# Side-chain substitutions in a minibinder against ribosome-binding factor A

The target was ribosome-binding factor A from Petrotogaceae, a member of a bacterial protein family that assists maturation of the small ribosomal subunit. Its binding site spanned helices, strands and connecting loops.

Target sequence: MSEFRKKMIESEIMKLFNKSYYTLRDPELKGHMVNTNYVKLAKDKSYVDVYVSALDGDMEKIVKKLNKAQGFFRKIIAENIRMFKVPEVRFHIDQGLQASVKVHKLLDSIEYSDENKDEQDDKSDE

Starting 65-residue binder: SNEDEIDEAILAHARRWLINILGDDDEEVDKEEAYQQPRKLVKKHGSPKALRRFERFVEKFKKAQ

Predicted structure:
């Protein structure tokens, strides 16, 4: 497979998956504005690594849910892209964009409220 | 400033998301509903300037379609 065709397949996968995050019935995926930022297809086409970010929500939970749904995403590839082999799909947090999206620090502040639940219990012991 | 960096990150993400969802003219996607989702999150997390910039992007995006 040429490097040009590999890049075309990666771009097609990115477009299909980005649309699917919105059209799925799962409110956790639909409501968090999940973006695929880039896709990396293995040279032997055994794996495709998909790097995602979201504006709102728990990225660890989102990525775990996406990986649990691997079969669904593999089916999207099989139905829409001509390939001799359907790769295994692996989702990852895009750490570069995650680190540069300071909104995520604000979302961590919201998560701080959940952790304060334990602090309230500590105050009760006083 | 940190506020300006947050605004730029929010806008970059929201604009990319809109292009990703609506760039292909897919009939399955309710376009008016799709515009509201990033608008809501930009308003929630960005400054008022970010929301105004996002609204201008949406207007231009609609005209380009």
């Amino acid at each position: 497979m040429s490097e040009f065709r590999k890049k075309m397949i990666e771009s097609e996968i990115m477009k299909l998956f980005n649309k699917s995050y919105y059209t799925l019935r799962d409110p956790e995926l639909k409501g968090h504005m999940v973006n695929t930022n880039y896709v990396k297809l293995a040279k032997d086409k055994s794996y495709v690594d998909v790097y995602v970010s979201a504006l709102d929500g728990d990225m660890e939970k989102i990525v775990k849910k996406l990986n649990k749904a691997q079969g669904f995403f593999r089916k999207i590839i099989a139905e829409n892209i001509r390939m001799f082999k359907v790769p295994e799909v692996r989702f990852h947090i895009d750490q570069g964009l995650q680190a540069s999206v300071k909104v995520h620090k604000l979302l961590d502040s919201i998560e701080y409220s959940d952790e304060n639940k334990d602090e309230q219990d500590d105050k009760s012991d006083e | 400033s940190n506020e300006d960096e947050i605004d730029e990150a929010i806008l970059a993400h929201a604009r990319r998301w809109l292009i990703n969802i609506l760039g292909d003219d897919d009939e399955e996607v309710d376009k008016e509903e799709a515009y509201q989702q990033p608008r809501k999150l930009v308003k929630k997390h960005g400054s008022p300037k970010a929301l105004r910039r996002f609204e201008r992007f949406v207007e231009k995006f609609k005209k380009a379609q």

The binder's first two helices lay across target Tyr22, Met33, Asn35 and Leu55, flanked by the charged Lys19, Lys30 and Asp56. All structures and binding outcomes were computed, and none were measured. A script chose the binder substitutions, and each variant was compared with the baseline, the best design up to that point.

## 1. A9L + D26Y + E33D

Binder Asp26 formed a salt bridge with target Lys19, while Ala9 and Glu33 only grazed the target. The variant ranked lower. In a shifted pose, Leu9 met target Ser100, Asp33 hydrogen-bonded to Tyr22, and Tyr26 merely rested against Lys19. Binder Glu28 took over the salt bridge, but His13 lost its bond to the target's Leu55 backbone, possibly outweighing the gains.

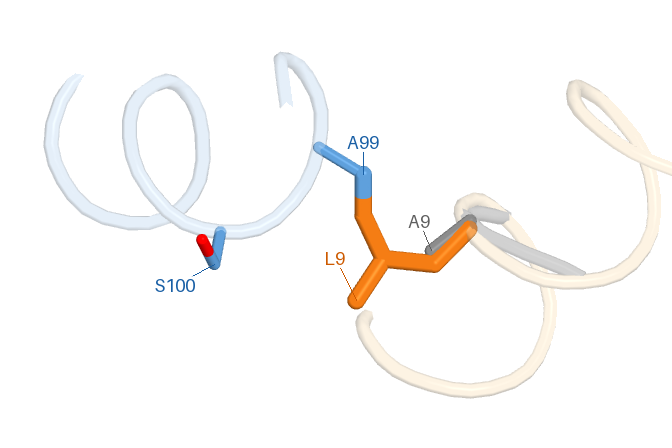
A9L near target Ala99 and Ser100, with the old binder laid onto the new pose (old side chain gray, new orange, target blue). Dashes in these pictures mark polar contacts in a single prediction; the discussion ignores those that don't recur across predictions.

## 2. D26N + E33M + Q37R

Alongside the Asp26 salt bridge and the marginal Glu33, binder Gln37 bonded to the backbone of target Lys30 and contacted Met33. These substitutions were predicted to destabilize the complex. Arg37 kept the glutamine's contacts, but Asn26 and the new methionine found no steady partner. The lost salt bridge probably contributed, as may binder Arg16's lost bond to target Asn37.

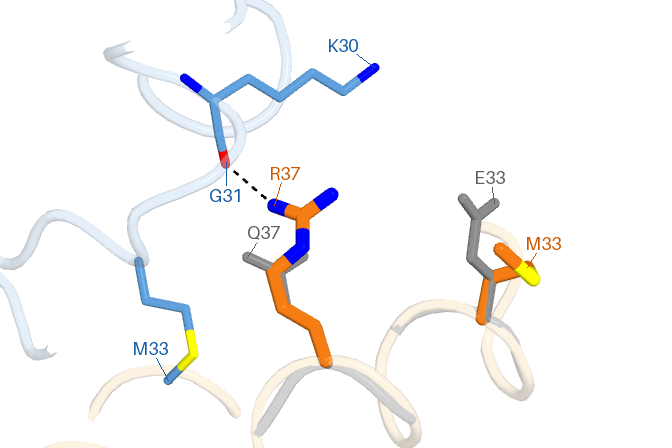
Q37R and E33M near target Lys30, Gly31 and Met33, with the old binder superimposed on the new pose.

## 3. E5A + E28D + Q37R

Of these binder residues, only Gln37 engaged the target steadily, at Lys30 and Met33. The baseline again ranked higher. Arg37 placed its positive charge near target Lys30, suggesting repulsion, and the shifted pose cost binder His13 and Arg16 hydrogen bonds. Ala5 and Asp28 added little contact.

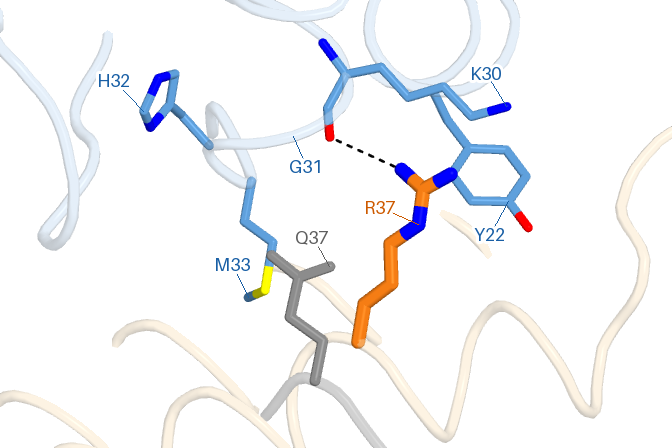
Q37R beside target Lys30, Gly31 and Met33.

## 4. W17F + D26Y + A34K

Binder Trp17 lay against target Tyr22, Met33 and Asn35, Ala34 against Tyr22, and Asp26 paired with Lys19. The variant ranked far lower and could not be placed reliably. A smaller ring may have underfilled the central patch, or lysine may have crowded Tyr22, but the effects were inseparable.

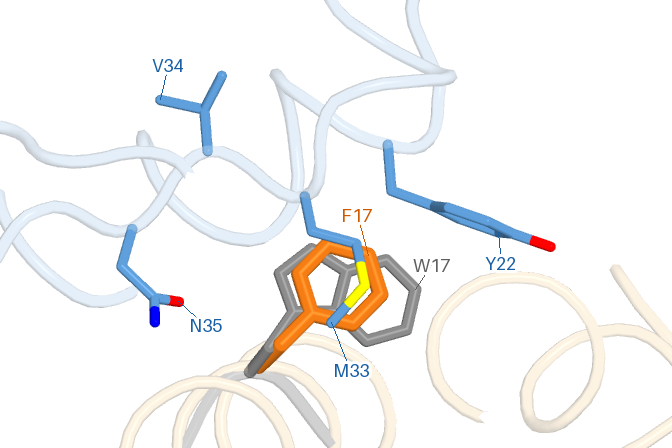
W17F overlaid on the earlier pose, near target Tyr22, Met33 and Asn35.

## 5. H13Y + Q37I + P38A

Binder His13 hydrogen-bonded to target Met33, Asn35 and Leu55, Gln37 bonded to Lys30, and Pro38 touched Met33. This combination was predicted to stabilize the complex and became the baseline.

Tyr13 reached target Leu97 and bonded to Ser53 and the backbones of Met33, Asn35 and Ser53. Ile37 lay against target Lys30 and Gly31, and Ala38 retained the Met33 contact. As the pose shifted, binder Asp30 and Glu33 gained bonds to target Tyr22. Tyrosine's longer reach and hydroxyl plausibly suited this partly polar surface, and removing proline may have regularized the second helix, although no substitution was isolated.

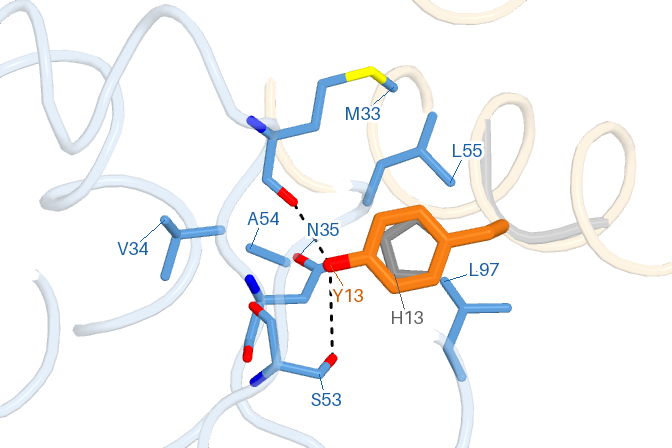
H13Y among target Met33, Asn35, Ser53, Leu55 and Leu97, with the old binder laid onto the new pose.

## 6. N2R + A14S + H45N

Binder Asn2 and Ala14 brushed the target, while His45 bonded to target Asp56 and Lys105. The ranking was essentially unchanged, so the baseline stayed. Asn45 preserved those bonds, Ser14 remained marginal, and Arg2 formed salt bridges with target Asp108 and Glu111. Such peripheral charge pairs may add little because water competes for them.

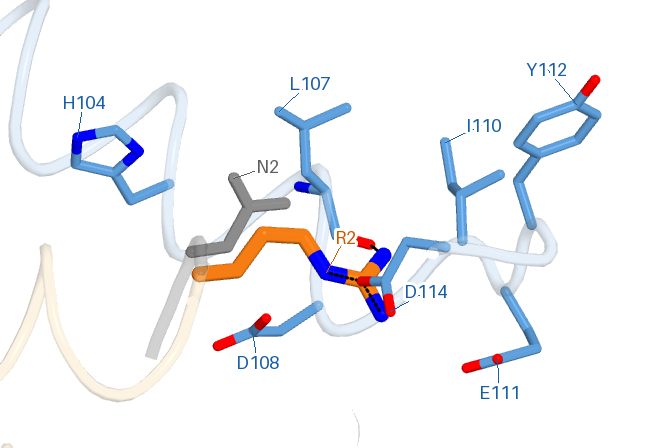
N2R near target Leu107, Asp108 and Glu111.

## 7. A9Q + R15N + N20S

Binder Asn20 touched target Asn18 and bonded to Asn35, whereas Ala9 and Arg15 made little or no contact. The variant ranked about level and was not kept. Ser20 lost the bond, suggesting that it was dispensable or offset by new contacts from binder Ile6 and His45. Gln9 and Asn15 stayed largely unengaged.

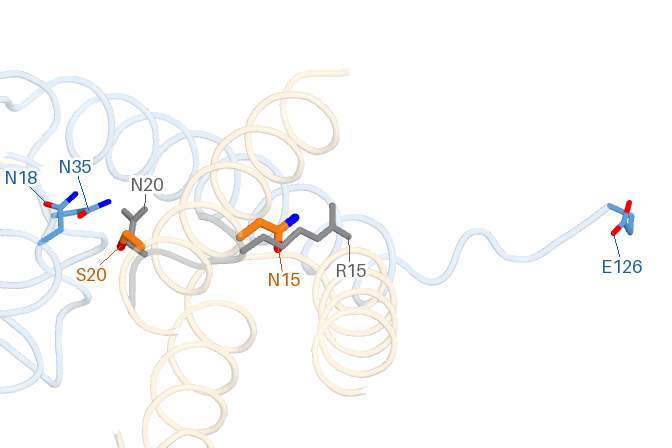
N20S and R15N with target Asn18, Asn35 and Glu126.

## 8. I6T + A38K + K49R

Binder Ile6 rested on target His104 and Ala38 on Met33, while Lys49 had no steady partner. The ranking fell sharply, and no dependable pose emerged. A long, charged lysine against hydrophobic Met33 was a plausible cause, though threonine also offered His104 less nonpolar surface.

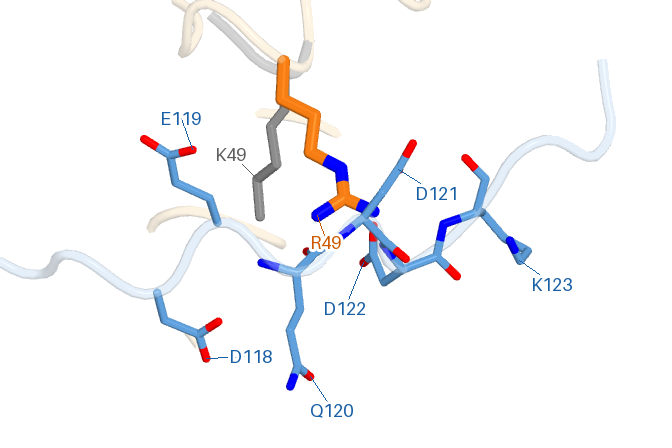
K49R overlaid on the earlier pose, with target Asp118 through Lys123.

## 9. Y13R + W17M + D26W

Binder Tyr13 and Trp17 both covered target Met33, and Asp26 paired with Lys19. Replacing them was predicted to destabilize the complex severely. The binder's position became uncertain, probably because flexible chains replaced both central rings while the acidic partner for Lys19 also disappeared.

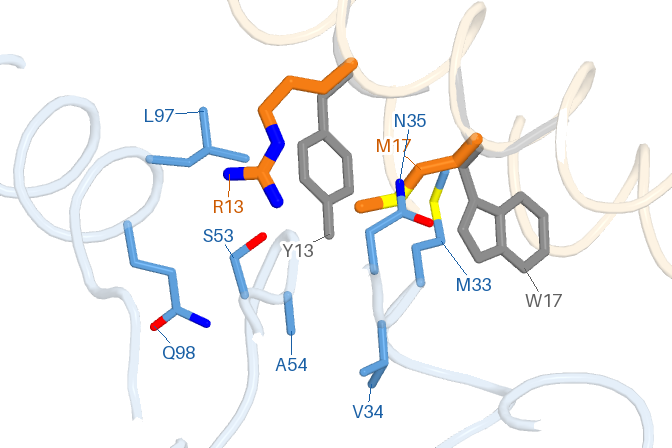
Y13R and W17M overlaid on the earlier pose, near target Met33, Asn35, Ser53 and Leu97.

## 10. N20K + A34K + L41V

Binder Asn20 bonded to target Asn35, Ala34 sat against Tyr22, and Leu41 spanned His32, Met33, Leu55 and Asp56. This variant ranked far below the baseline and lacked a reliable pose. As in variant 4, Lys34 may have been too large beside target Tyr22, and valine may have shortened the reach of position 41.

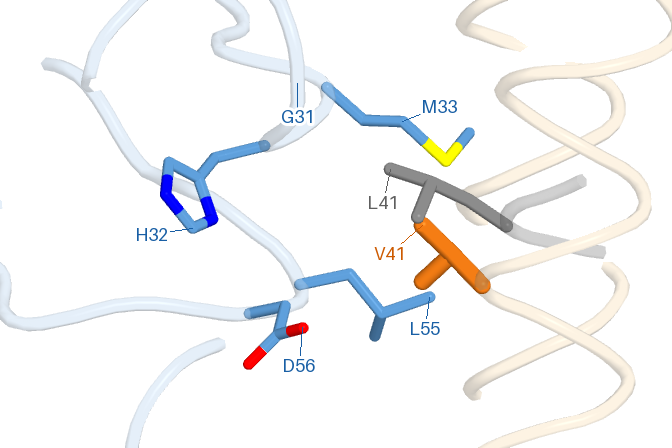
L41V near target His32, Met33, Leu55 and Asp56.

## 11. Y13R + A14L + I21R

Binder Tyr13 occupied the surface around target Ser53, Ala14 skimmed Met33, and Ile21 contacted Tyr22. A large drop in rank followed, with no trustworthy placement. Both arginines introduced charge at closely fitted, uncharged positions, a likely cost, and Leu14 may have added crowding.

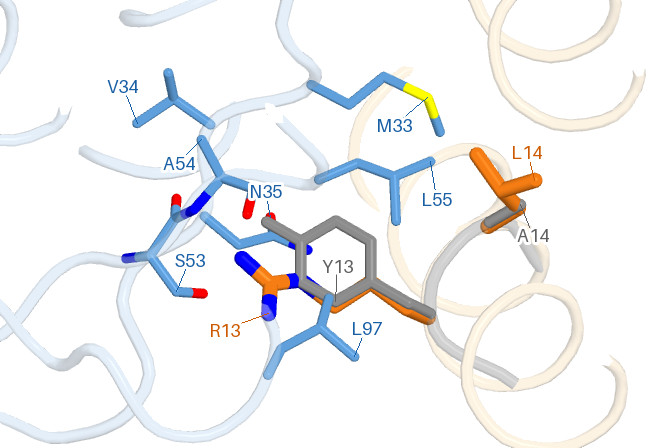
Y13R and A14L overlaid on the earlier pose, near target Met33, Ser53 and Leu55.

## 12. D24A + D26S + A34Y

Binder Asp24 and Asp26 both formed salt bridges with target Lys19, and Ala34 adjoined Tyr22. The changes were predicted to destabilize the complex. Both bridges vanished. Tyr34 contacted target Tyr22 and Lys30, but the pose shifted and binder Asp30 and Glu33 lost their Tyr22 bonds, consistent with excess bulk.

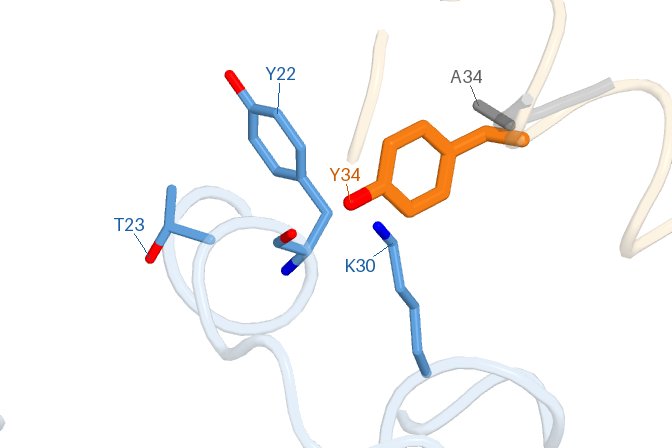
A34Y beside target Tyr22, Thr23 and Lys30.

## 13. N2E + I21L + L41V

Binder Asn2 was marginal, Ile21 touched target Tyr22, and Leu41 stretched from His32 to Asp56. Despite two conservative substitutions, the variant ranked much lower. Glu2 had no partner, and Val41 no longer reached target His32 or Asp56. Leu21 still met Tyr22, but binder Trp17 did not, suggesting that small shape changes disturbed neighbouring contacts.

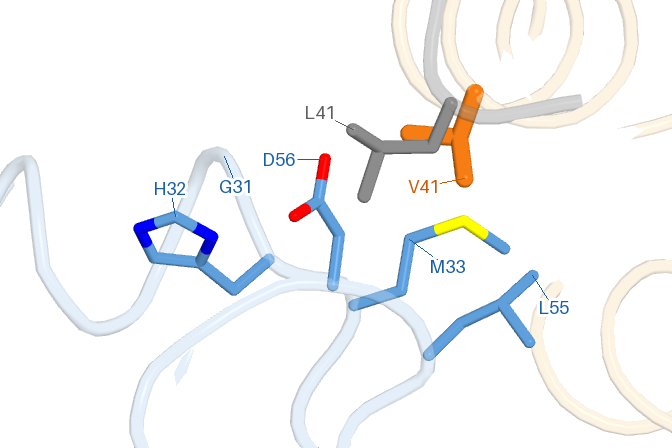
L41V with target His32, Met33, Leu55 and Asp56.

## 14. D4S + E5K + A38L

Binder Asp4 had no steady contact, Glu5 brushed target His104, and Ala38 touched Met33. The predicted destabilization was large. Lys5 rested on His104 and Leu38 still met Met33, but binder Tyr13 lost a bond to target Ser53, Ile21 left Tyr22, and Leu41 left Asp56. The larger residue at 38 may have wedged its neighbours out of place.

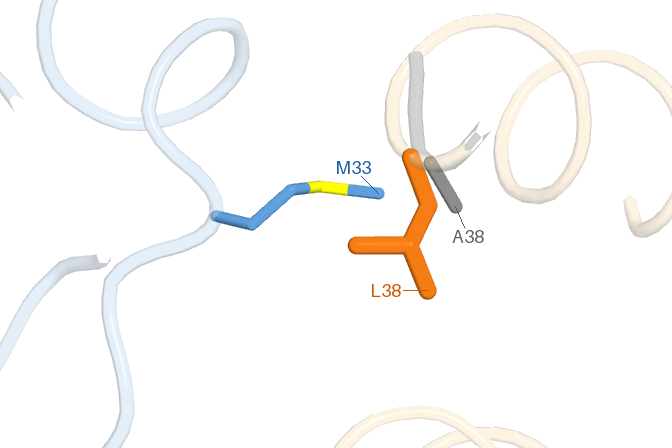
A38L against target Met33.

## 15. I21A + I37R + H45Y

Binder Ile21 contacted target Tyr22, Ile37 covered Lys30 and Gly31, and His45 bonded to Asp56. The baseline ranked far higher, and the variant's pose was unresolved. Arg37 had now appeared in three lower-ranked variants, consistent with repulsion from target Lys30, although Ala21 also removed nonpolar surface.

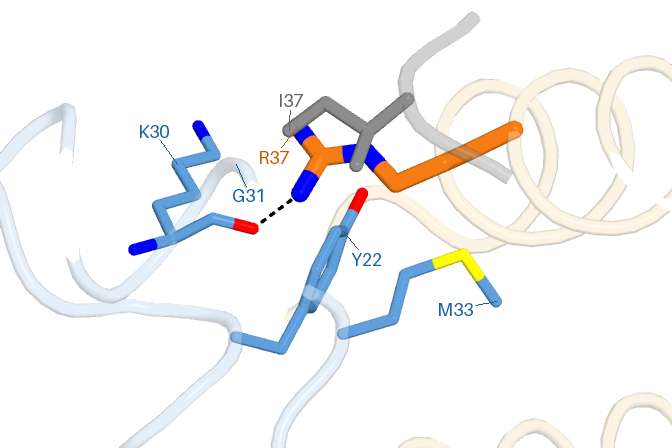
I37R near target Tyr22, Lys30, Gly31 and Met33.

## 16. N2R + I21V + E33N

Binder Asn2 grazed the target, Ile21 touched Tyr22, and Glu33 bonded to Tyr22 and paired with Lys30. The variant ranked higher and became the baseline. Arg2 lay against target Leu107, Val21 kept its Tyr22 contact, and Asn33 kept the hydrogen bond without the salt bridge. Binder Ile37 also reached Tyr22, so the shorter side chains may have allowed a closer fit around that ring.

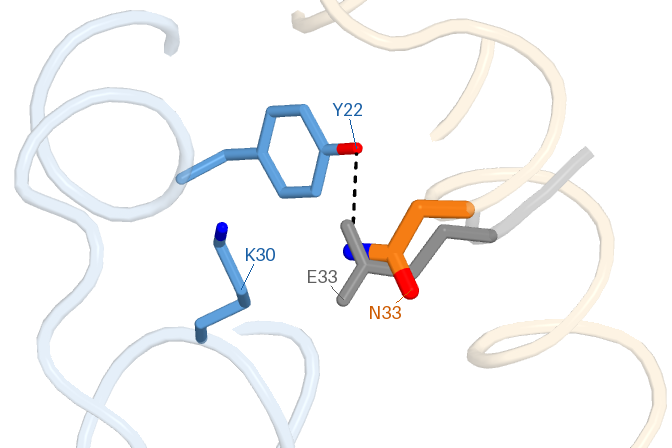
E33N beside target Tyr22 and Lys30.

## 17. A14S + N33E + H45N

Binder Ala14 skimmed target Met33, Asn33 bonded to Tyr22, and His45 bonded to and rested on Asp56. This set was predicted to destabilize the complex. Glu33 restored the salt bridge to target Lys30, Asn45 kept only the hydrogen bond, and Ser14 stayed marginal. Because A14S + H45N had been tolerated in variant 6, the result tentatively favored asparagine at 33, though the contacts did not explain why.

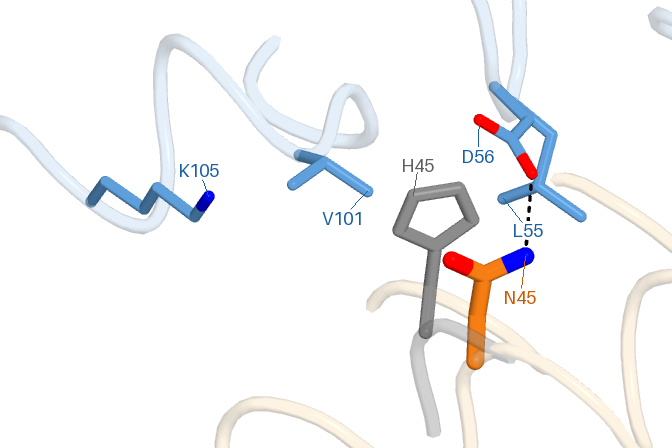
H45N near target Leu55, Asp56 and Lys105.

## Final design and target preferences

Variant 16 was the best design, carrying N2R + H13Y + I21V + E33N + Q37I + P38A. It ranked far above the start, with a confidently predicted interface.

Final sequence: SREDEIDEAILAYARRWLINVLGDDDEEVDKENAYQIARKLVKKHGSPKALRRFERFVEKFKKAQ

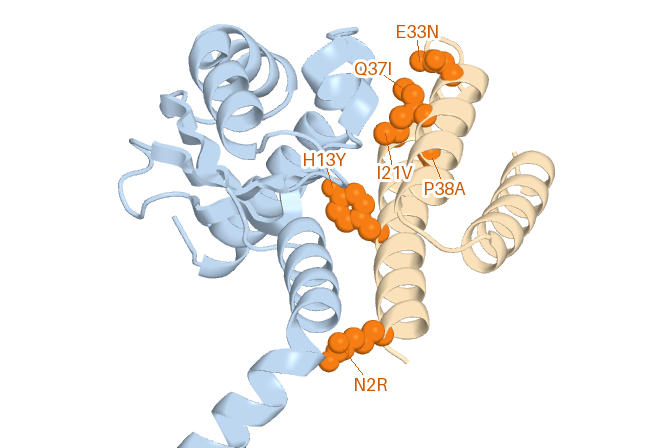
The final complex, with the target pale blue, the binder pale orange and side chains differing from the start as orange spheres.

Although substitutions were never tested singly, the predictions favored an aromatic centre: binder Tyr13, hydrogen-bonding around target Ser53, and Trp17, spanning Tyr22, Met33 and Asn35. Around target Tyr22 they favored compact binder residues, namely β-branched Val21, neutral polar Asn33 and small Ala34. Along the target's Lys30–Met33 stretch, they favored nonpolar Ile37, small Ala38 and a full-length Leu41. At the edges, the preferred designs kept binder Asp24 and Asp26 facing target Lys19, and Lys44 facing Asp56.

The predictions argued against arginine at binder positions 13, 21 and 37, bulk at 34 or 38, shortening Leu41, and removing the loop's aspartates. Added peripheral salt bridges brought no evident gain, and close fit around target Tyr22 and Met33 appeared to matter more.